# Fitting a helical minibinder to the lipoprotein Blc

The target was Blc, an outer membrane lipoprotein from Xanthomonadaceae. Its binding site posed a mixed chemical problem: aromatic rings and other nonpolar groups lay among lysines and accessible backbone. A binder had to cover the greasy surfaces without stranding polar groups away from water or a partner.

Target sequence: MHVHRLLLSLSLLCSTAAWAAPPLQSVEPLDLDRYAGQWHEIAHLPTPFQKKCVADITASYGLRADGRISVLNRCRTDSGKLIEAEGVARAVDGHSGRLQVRFAPDWLSWLPWVWADYWVIALDPDYHWAMIGEPDRKYLWILSRSPSMDDALFESLKRQAADMGYDLAPLRVMAPVE

Starting binder, 64 residues in three helices: LAFILQYLQLVLDEEEYEEVLKRLLEIDEEFKEKGGSGGEPDRFSKMEEYAEEAYEKAEEEKDQ

Here is the predicted structure of the unmutated complex.
Amino acid sequence: MHVHRLLLSLSLLCSTAAWAAPPLQSVEPLDLDRYAGQWHEIAHLPTPFQKKCVADITASYGLRADGRISVLNRCRTDSGKLIEAEGVARAVDGHSGRLQVRFAPDWLSWLPWVWADYWVIALDPDYHWAMIGEPDRKYLWILSRSPSMDDALFESLKRQAADMGYDLAPLRVMAPVE
Amino acid sequence: LAFILQYLQLVLDEEEYEEVLKRLLEIDEEFKEKGGSGGEPDRFSKMEEYAEEAYEKAEEEKDQ
Repeated sequence: MHVHRLLLSLSLLCSTAAWAAPPLQSVEPLDLDRYAGQWHEIAHLPTPFQKKCVADITASYGLRADGRISVLNRCRTDSGKLIEAEGVARAVDGHSGRLQVRFAPDWLSWLPWVWADYWVIALDPDYHWAMIGEPDRKYLWILSRSPSMDDALFESLKRQAADMGYDLAPLRVMAPVE
Repeated sequence: LAFILQYLQLVLDEEEYEEVLKRLLEIDEEFKEKGGSGGEPDRFSKMEEYAEEAYEKAEEEKDQ
């Protein structure tokens, strides 16, 4: 009837045999219907391009009929203005926790440099928080369904990211951690 | 580069964003025609440098 225990055993054997190098890993499985909706950004590793967003940073994901994922990123500037960007994400075959995201228009989607890796690298079993990165460890986001995060949870996620090879010294906190 | 485009979309209007995209395409094409003189890392470095300059200009204009 159910073979979940047999499948888990096979998965463990594959995990132990295949990967000696220390690459970043994504979660598996990721249920896109449960992942969809609004996420609040709690923290990120800074880039030169993040100065405009000072508060109310959100990412909203919708599952489209064509299997693609709509992306709407919003934030509030220091003047109180709400600004936004729209994108499209797609799933990577064989790795349910790996997406690719583009913010260029559809007619440029054939260019490889318009796509970025979006890997869910840690995920709450009840889908209340997530940690997002990519293989080069250049980007990291800590996301929550709530506009704030518990301090003990946040410290635990920072430890997990550090164990994955991230340098968290420059990490910026963008929402209340209480 | 793709995440940089998201941040540019946040701060630029549609016409400004399309102009940045056109310029990035021009940079990409220029390095393809030169072959490997600068190589792939130089191409992406120039594209990122342009994107950074465009972002900084947009921030300055909004700060007035």

All structures and binding outcomes here were computed, and none was measured. Each variant was built on the best design so far, called the reference, and compared with it.

## 1. F3W and L5I

All told, the F3W/L5I variant was predicted to bind more weakly. In helix 1, Phe3 had rested against target Val101, Ala116, Tyr139 and Trp141. The larger tryptophan exchanged Val101 for Phe103 and Tyr118. Ile5 pressed against target Phe103, Ala104, Trp113 and Val114, which leucine had only grazed. The added contacts did not explain the loss, although β-branched isoleucine may have suited the helix less well.

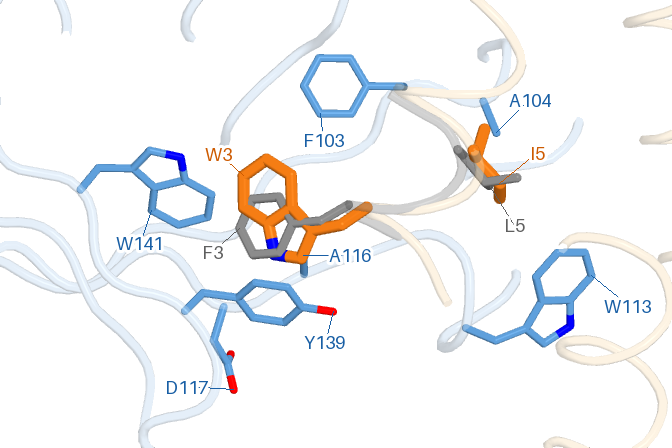
F3W and L5I near target Phe103, Trp113 and Trp141, with old side chains gray, new ones orange and target residues blue. Each close-up shows one of several predicted models, with close polar atoms joined by dashes; the text counts only contacts that most of the models share.

## 2. L24E and Y55L

Versus the reference, the L24E/Y55L variant was the weaker predicted binder. Glu24, in helix 2, still touched target Trp113, but placed a charge beside its ring. Leu55, in helix 3, kept tyrosine's contact with target Phe49 but lost its hydrogen bonds to the backbone of Phe49 and Lys52. Either change could have been costly.

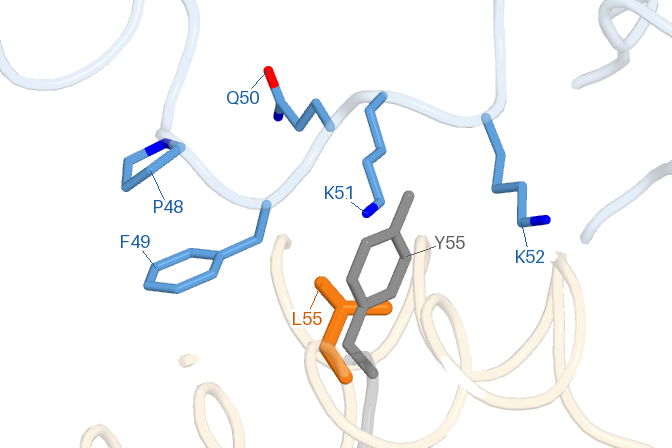
Y55L beside target Phe49, Lys51 and Lys52.

## 3. L24N and E59R

Carrying L24N and E59R, the binder formed a far weaker modelled interaction. No reliable bound arrangement emerged, so the new contacts were unknown. Leu24 had covered target Trp113, and Glu59, in helix 3, had lain against target Lys51 and Lys52. Asparagine plausibly offered too little nonpolar surface, while arginine may have repelled the lysines.

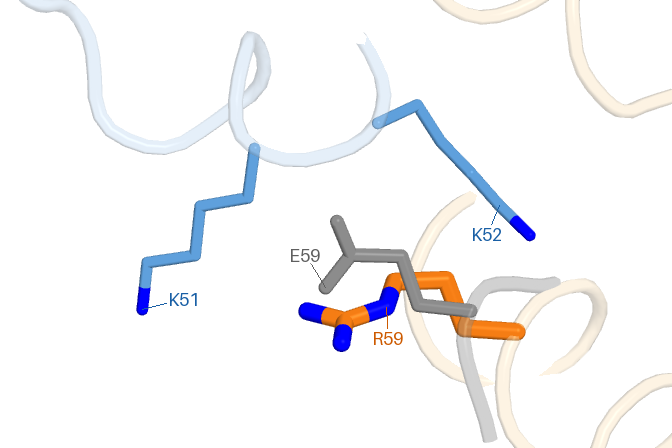
E59R with target Lys51 and Lys52.

## 4. A2G and E59A

The sequence containing A2G and E59A was predicted to bind more tightly. Ala2 had touched target Val114, Trp115 and Ala116, whereas Gly2 made a backbone-to-backbone hydrogen bond with target Trp113. Removing the methyl group perhaps let helix 1 settle closer, since Phe3 also gained target Asp117 and Tyr118, and Leu5 gained Val114. Ala59 retained only target Lys52. Neither edit was tested alone, and both were carried forward.

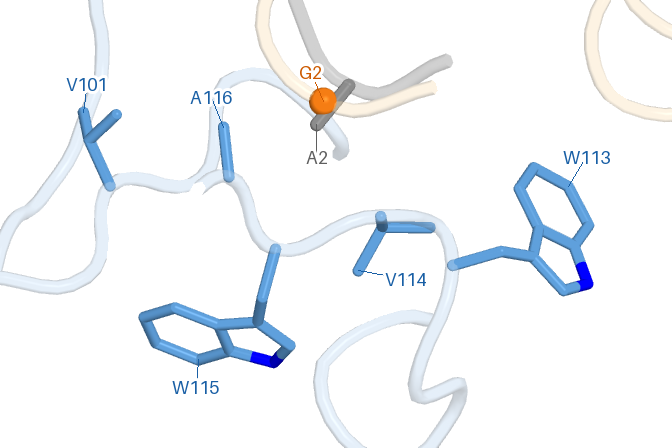
A2G beside target Trp113, Val114, Trp115 and Ala116.

## 5. E52D and D63E

Overall, the E52D/D63E variant bound more weakly in the prediction. Both helix 3 edits preserved charge but altered reach. The shorter Asp52 kept target Phe49 and lost Pro48, while the longer Glu63 merely brushed target Lys52, formerly a salt-bridge partner. The binder's Gly2 hydrogen bond also disappeared.

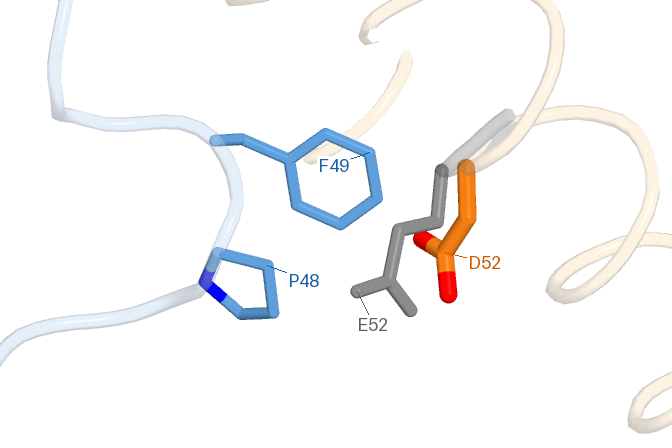
E52D beside target Pro48 and Phe49.

## 6. G2M and F3W

Against the reference, the G2M/F3W variant was expected to be a far weaker binder. Met2 lay along target Trp113 through Ala116 but lacked glycine's backbone hydrogen bond. Trp3 gained a hydrogen bond to the backbone of target Asp117, while binder Glu52 lost target Pro48. Bulk at position 2 may have prevented a close backbone approach.

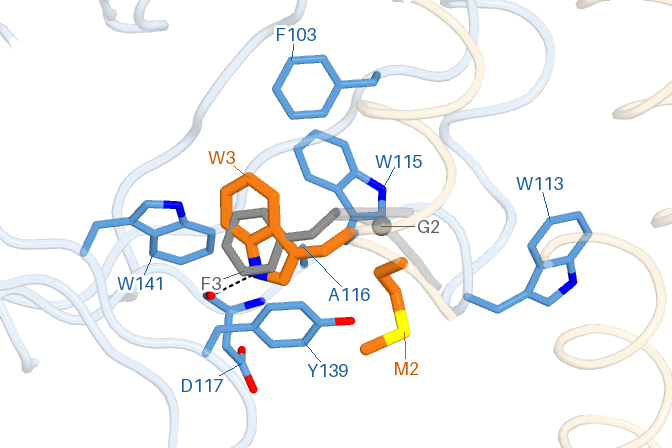
G2M and F3W near target Trp113, Trp115 and Asp117.

## 7. I4L and M47F

With I4L and M47F, the computed interaction was weaker than the reference's. Leu4 still met target Phe49, and Phe47, in helix 3, still met target Trp113. Binder Tyr55 gained target Lys51, but the Gly2 hydrogen bond was lost. The new shapes, though still nonpolar, may have shifted the binder's seating.

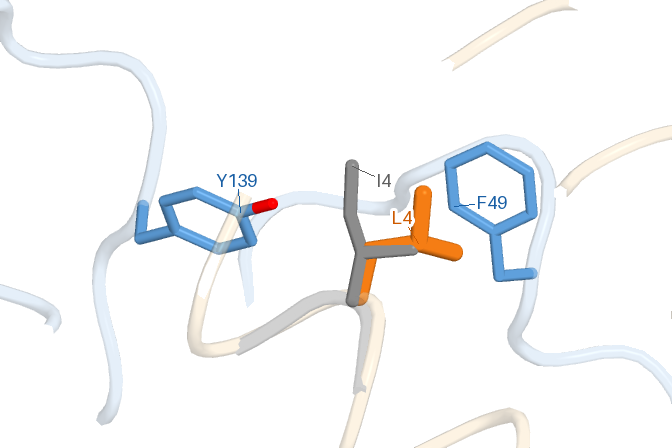
I4L near target Phe49 and Tyr139.

## 8. F3R and Q6M

The sequence containing F3R and Q6M was modelled as binding more loosely. Arg3 hydrogen-bonded to the backbone of target Asp117 but gave up Val101 and Tyr118, and its charge was probably costly to shield from water. Met6 kept target Phe103 and reached Ala85, losing glutamine's hydrogen bond to Asn73.

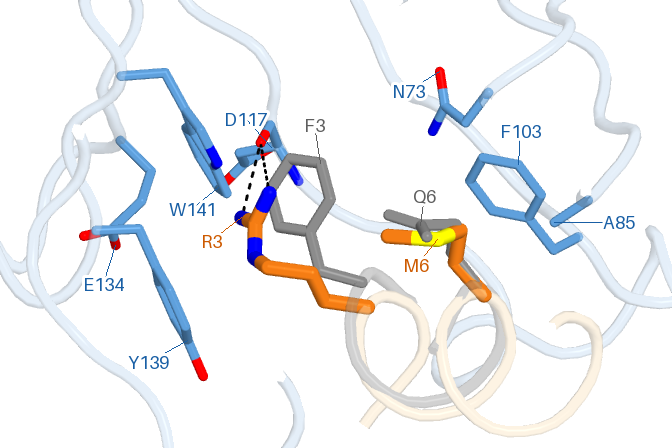
F3R and Q6M near target Asn73, Phe103, Asp117 and Trp141.

## 9. L24Y and A51I

All told, the L24Y/A51I variant was predicted to bind far more weakly. It could not be placed on the target with confidence. Leu24 had contacted target Trp113, and Ala51, in helix 3, target Phe49. Enlarging both side chains may have crowded these rings or the binder's own core.

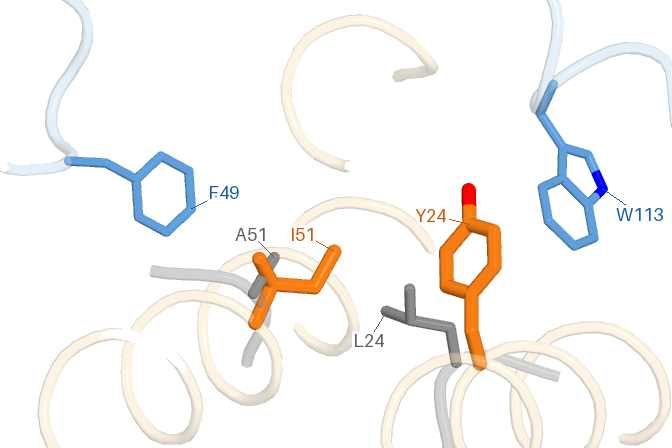
L24Y and A51I with target Phe49 and Trp113.

## 10. L25V and D28Y

Versus the reference, the L25V/D28Y variant was predicted to bind about equally well. In helix 2, the smaller Val25 lost target Leu108 and Leu111 but kept Trp113. Tyr28 surrendered aspartate's hydrogen bond to Trp113 while lying against both that ring and Leu111, perhaps replacing the lost cover. Neither edit was kept.

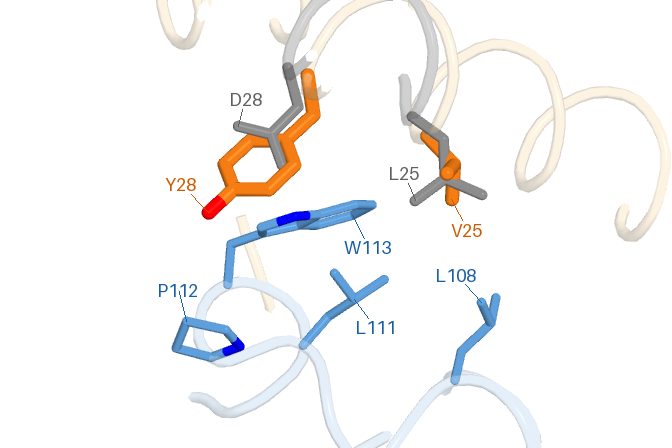
L25V and D28Y near target Leu108, Leu111 and Trp113.

## 11. Y7V and L10V

Carrying Y7V and L10V, the binder made a much weaker predicted interaction. Val7 kept target Phe49 but lost tyrosine's contact and hydrogen bond with Gln50. Val10 kept target Ile83 and Ala85 but lost Glu84. The Gly2 hydrogen bond vanished too, as did contacts with target Tyr118 and Pro48. Short, β-branched valines may have unsettled helix 1.

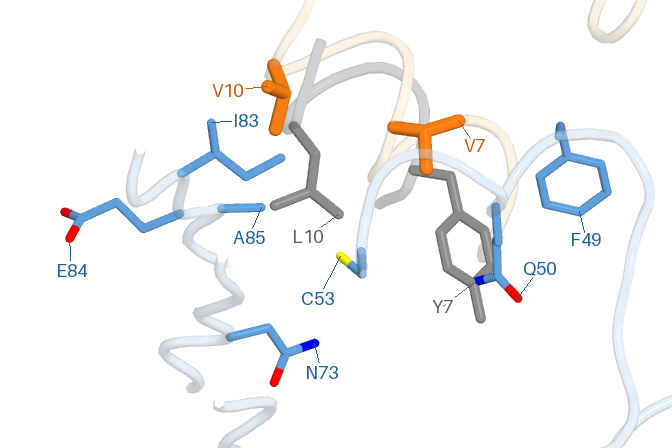
Y7V and L10V near target Phe49, Gln50, Ile83 and Ala85.

## 12. L1Y and G2Y

The sequence containing L1Y and G2Y was computed to bind far more loosely. The N-terminal Leu1 had leaned on target Trp113, whereas Tyr1 only skimmed target Tyr139. Tyr2 spread over target Trp113 through Ala116 without the backbone hydrogen bond, again suggesting that bulk there was a poor substitute.

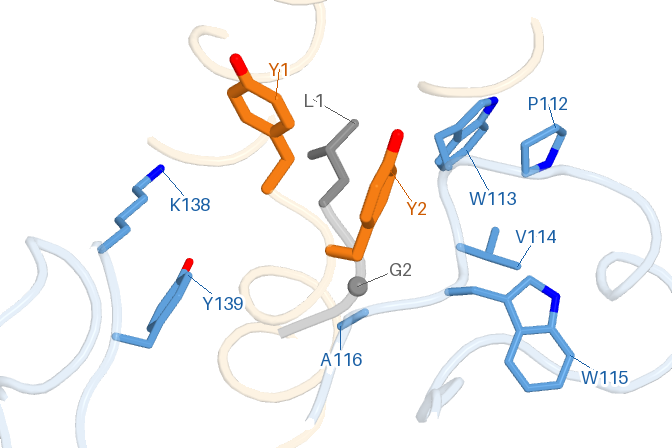
L1Y and G2Y near target Trp113, Trp115 and Tyr139.

## 13. L1M and Y17F

Overall, the L1M/Y17F variant was predicted to bind more strongly. Met1 preserved the contact with target Trp113. In helix 2, Tyr17 had hydrogen-bonded to the backbone of target Phe103; Phe17 instead rested on Ala104. That bond may not have repaid the cost of stripping water from the hydroxyl, or flexible methionine may have fitted better. Both edits entered the reference.

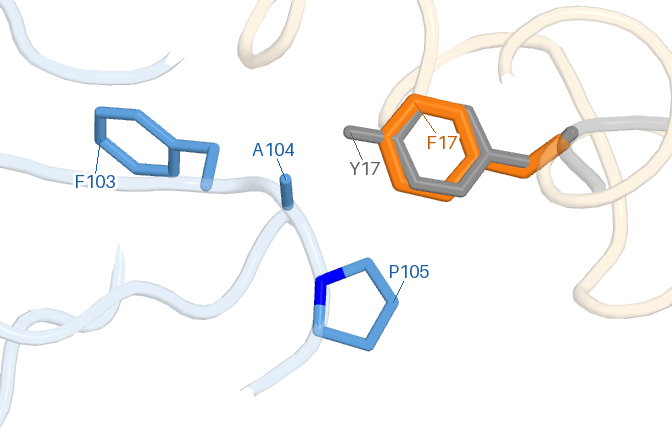
Y17F beside target Phe103, Ala104 and Pro105.

## 14. L5M and L25F

Compared with the new reference, the L5M/L25F variant was the weaker modelled binder. Met5 added target Ala104 and Trp113 to leucine's contact with Val114. Phe25 kept target Leu111 and Trp113 and reached Trp110. These broader contacts left the decline unexplained.

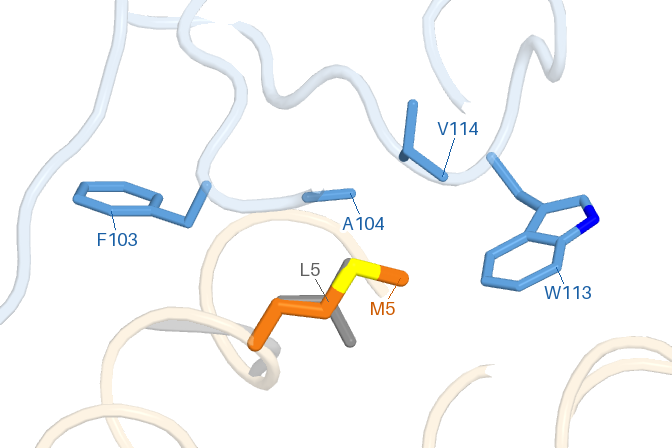
L5M near target Ala104, Trp113 and Val114.

## 15. F3W and Q6M

With F3W and Q6M, the predicted interaction roughly matched the reference's. Trp3 added target Phe103 and a hydrogen bond to the Asp117 backbone, while Met6 exchanged target Asn73 for Ala85. This hinted that arginine had been the liability in variant 8, although the reference had since changed. Neither edit was retained.

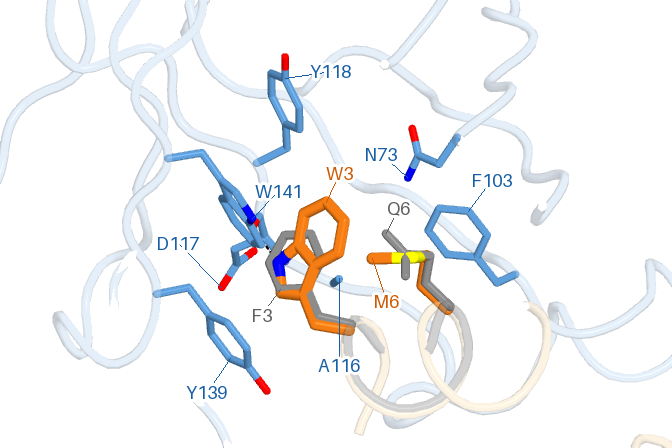
F3W and Q6M near target Asn73, Phe103 and Asp117.

## 16. F3W and Y7Q

The sequence containing F3W and Y7Q bound with essentially unchanged predicted tightness. Trp3 again reached target Phe103. Gln7 touched target Phe49 and Gln50, where this reference's tyrosine met only Phe49, but binder Glu52 lost target Pro48. Position 7 apparently did not require a ring in this setting. The reference stood.

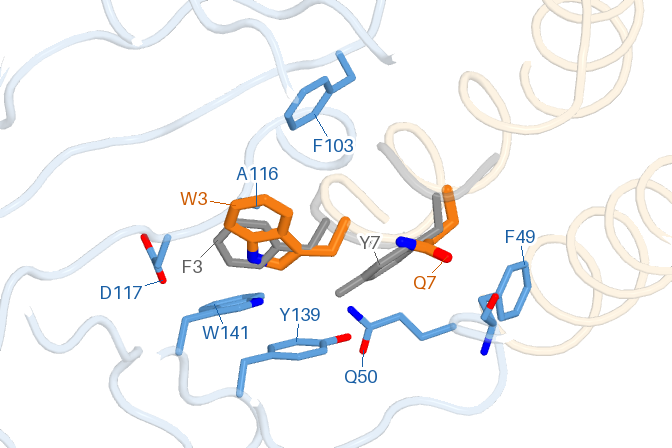
F3W and Y7Q near target Phe49, Gln50, Phe103 and Trp141.

## The resulting design and what Blc wants

The best design was variant 13, carrying L1M, A2G, Y17F and E59A. It was predicted to bind far better than the start, with a confidently modelled interface.

Final sequence: MGFILQYLQLVLDEEEFEEVLKRLLEIDEEFKEKGGSGGEPDRFSKMEEYAEEAYEKAAEEKDQ

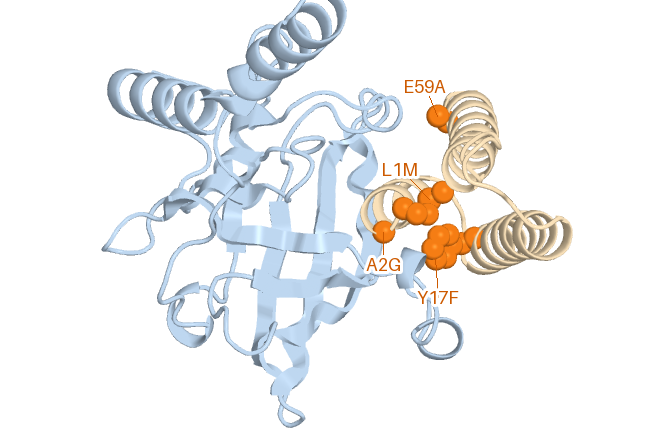
The final complex, with the target pale blue, the binder pale orange and side chains that differ from the start as orange spheres.

Because edits came in pairs, preferences at single positions remained inferences. In helix 1, the predictions favored glycine at position 2, bonded to the backbone of target Trp113, and an aromatic ring at 3 against target Tyr118, Tyr139 and Trp141. Binder Gln9, never varied, hydrogen-bonded to target backbone, and Leu10 covered target Ile83 through Ala85.

They also favored nonpolar cover for target Trp113, supplied by binder Met1, Leu24, Leu25, Phe44 and Met47, with Phe17 on target Ala104. Around target Phe49, the preferred binder residues were Ile4, a long side chain at 7, a small Ala51, Glu52, and Tyr55 with its hydrogen-bonding hydroxyl. Target Lys52 was served by neutral Ala59 and a salt bridge from Asp63.

The predictions disfavored variants with bulk at binder position 2 or 51, arginine at 3 or 59, valines at 7 and 10 together, or polar or larger replacements for Leu24. Touching more of the target was not enough to improve predicted binding.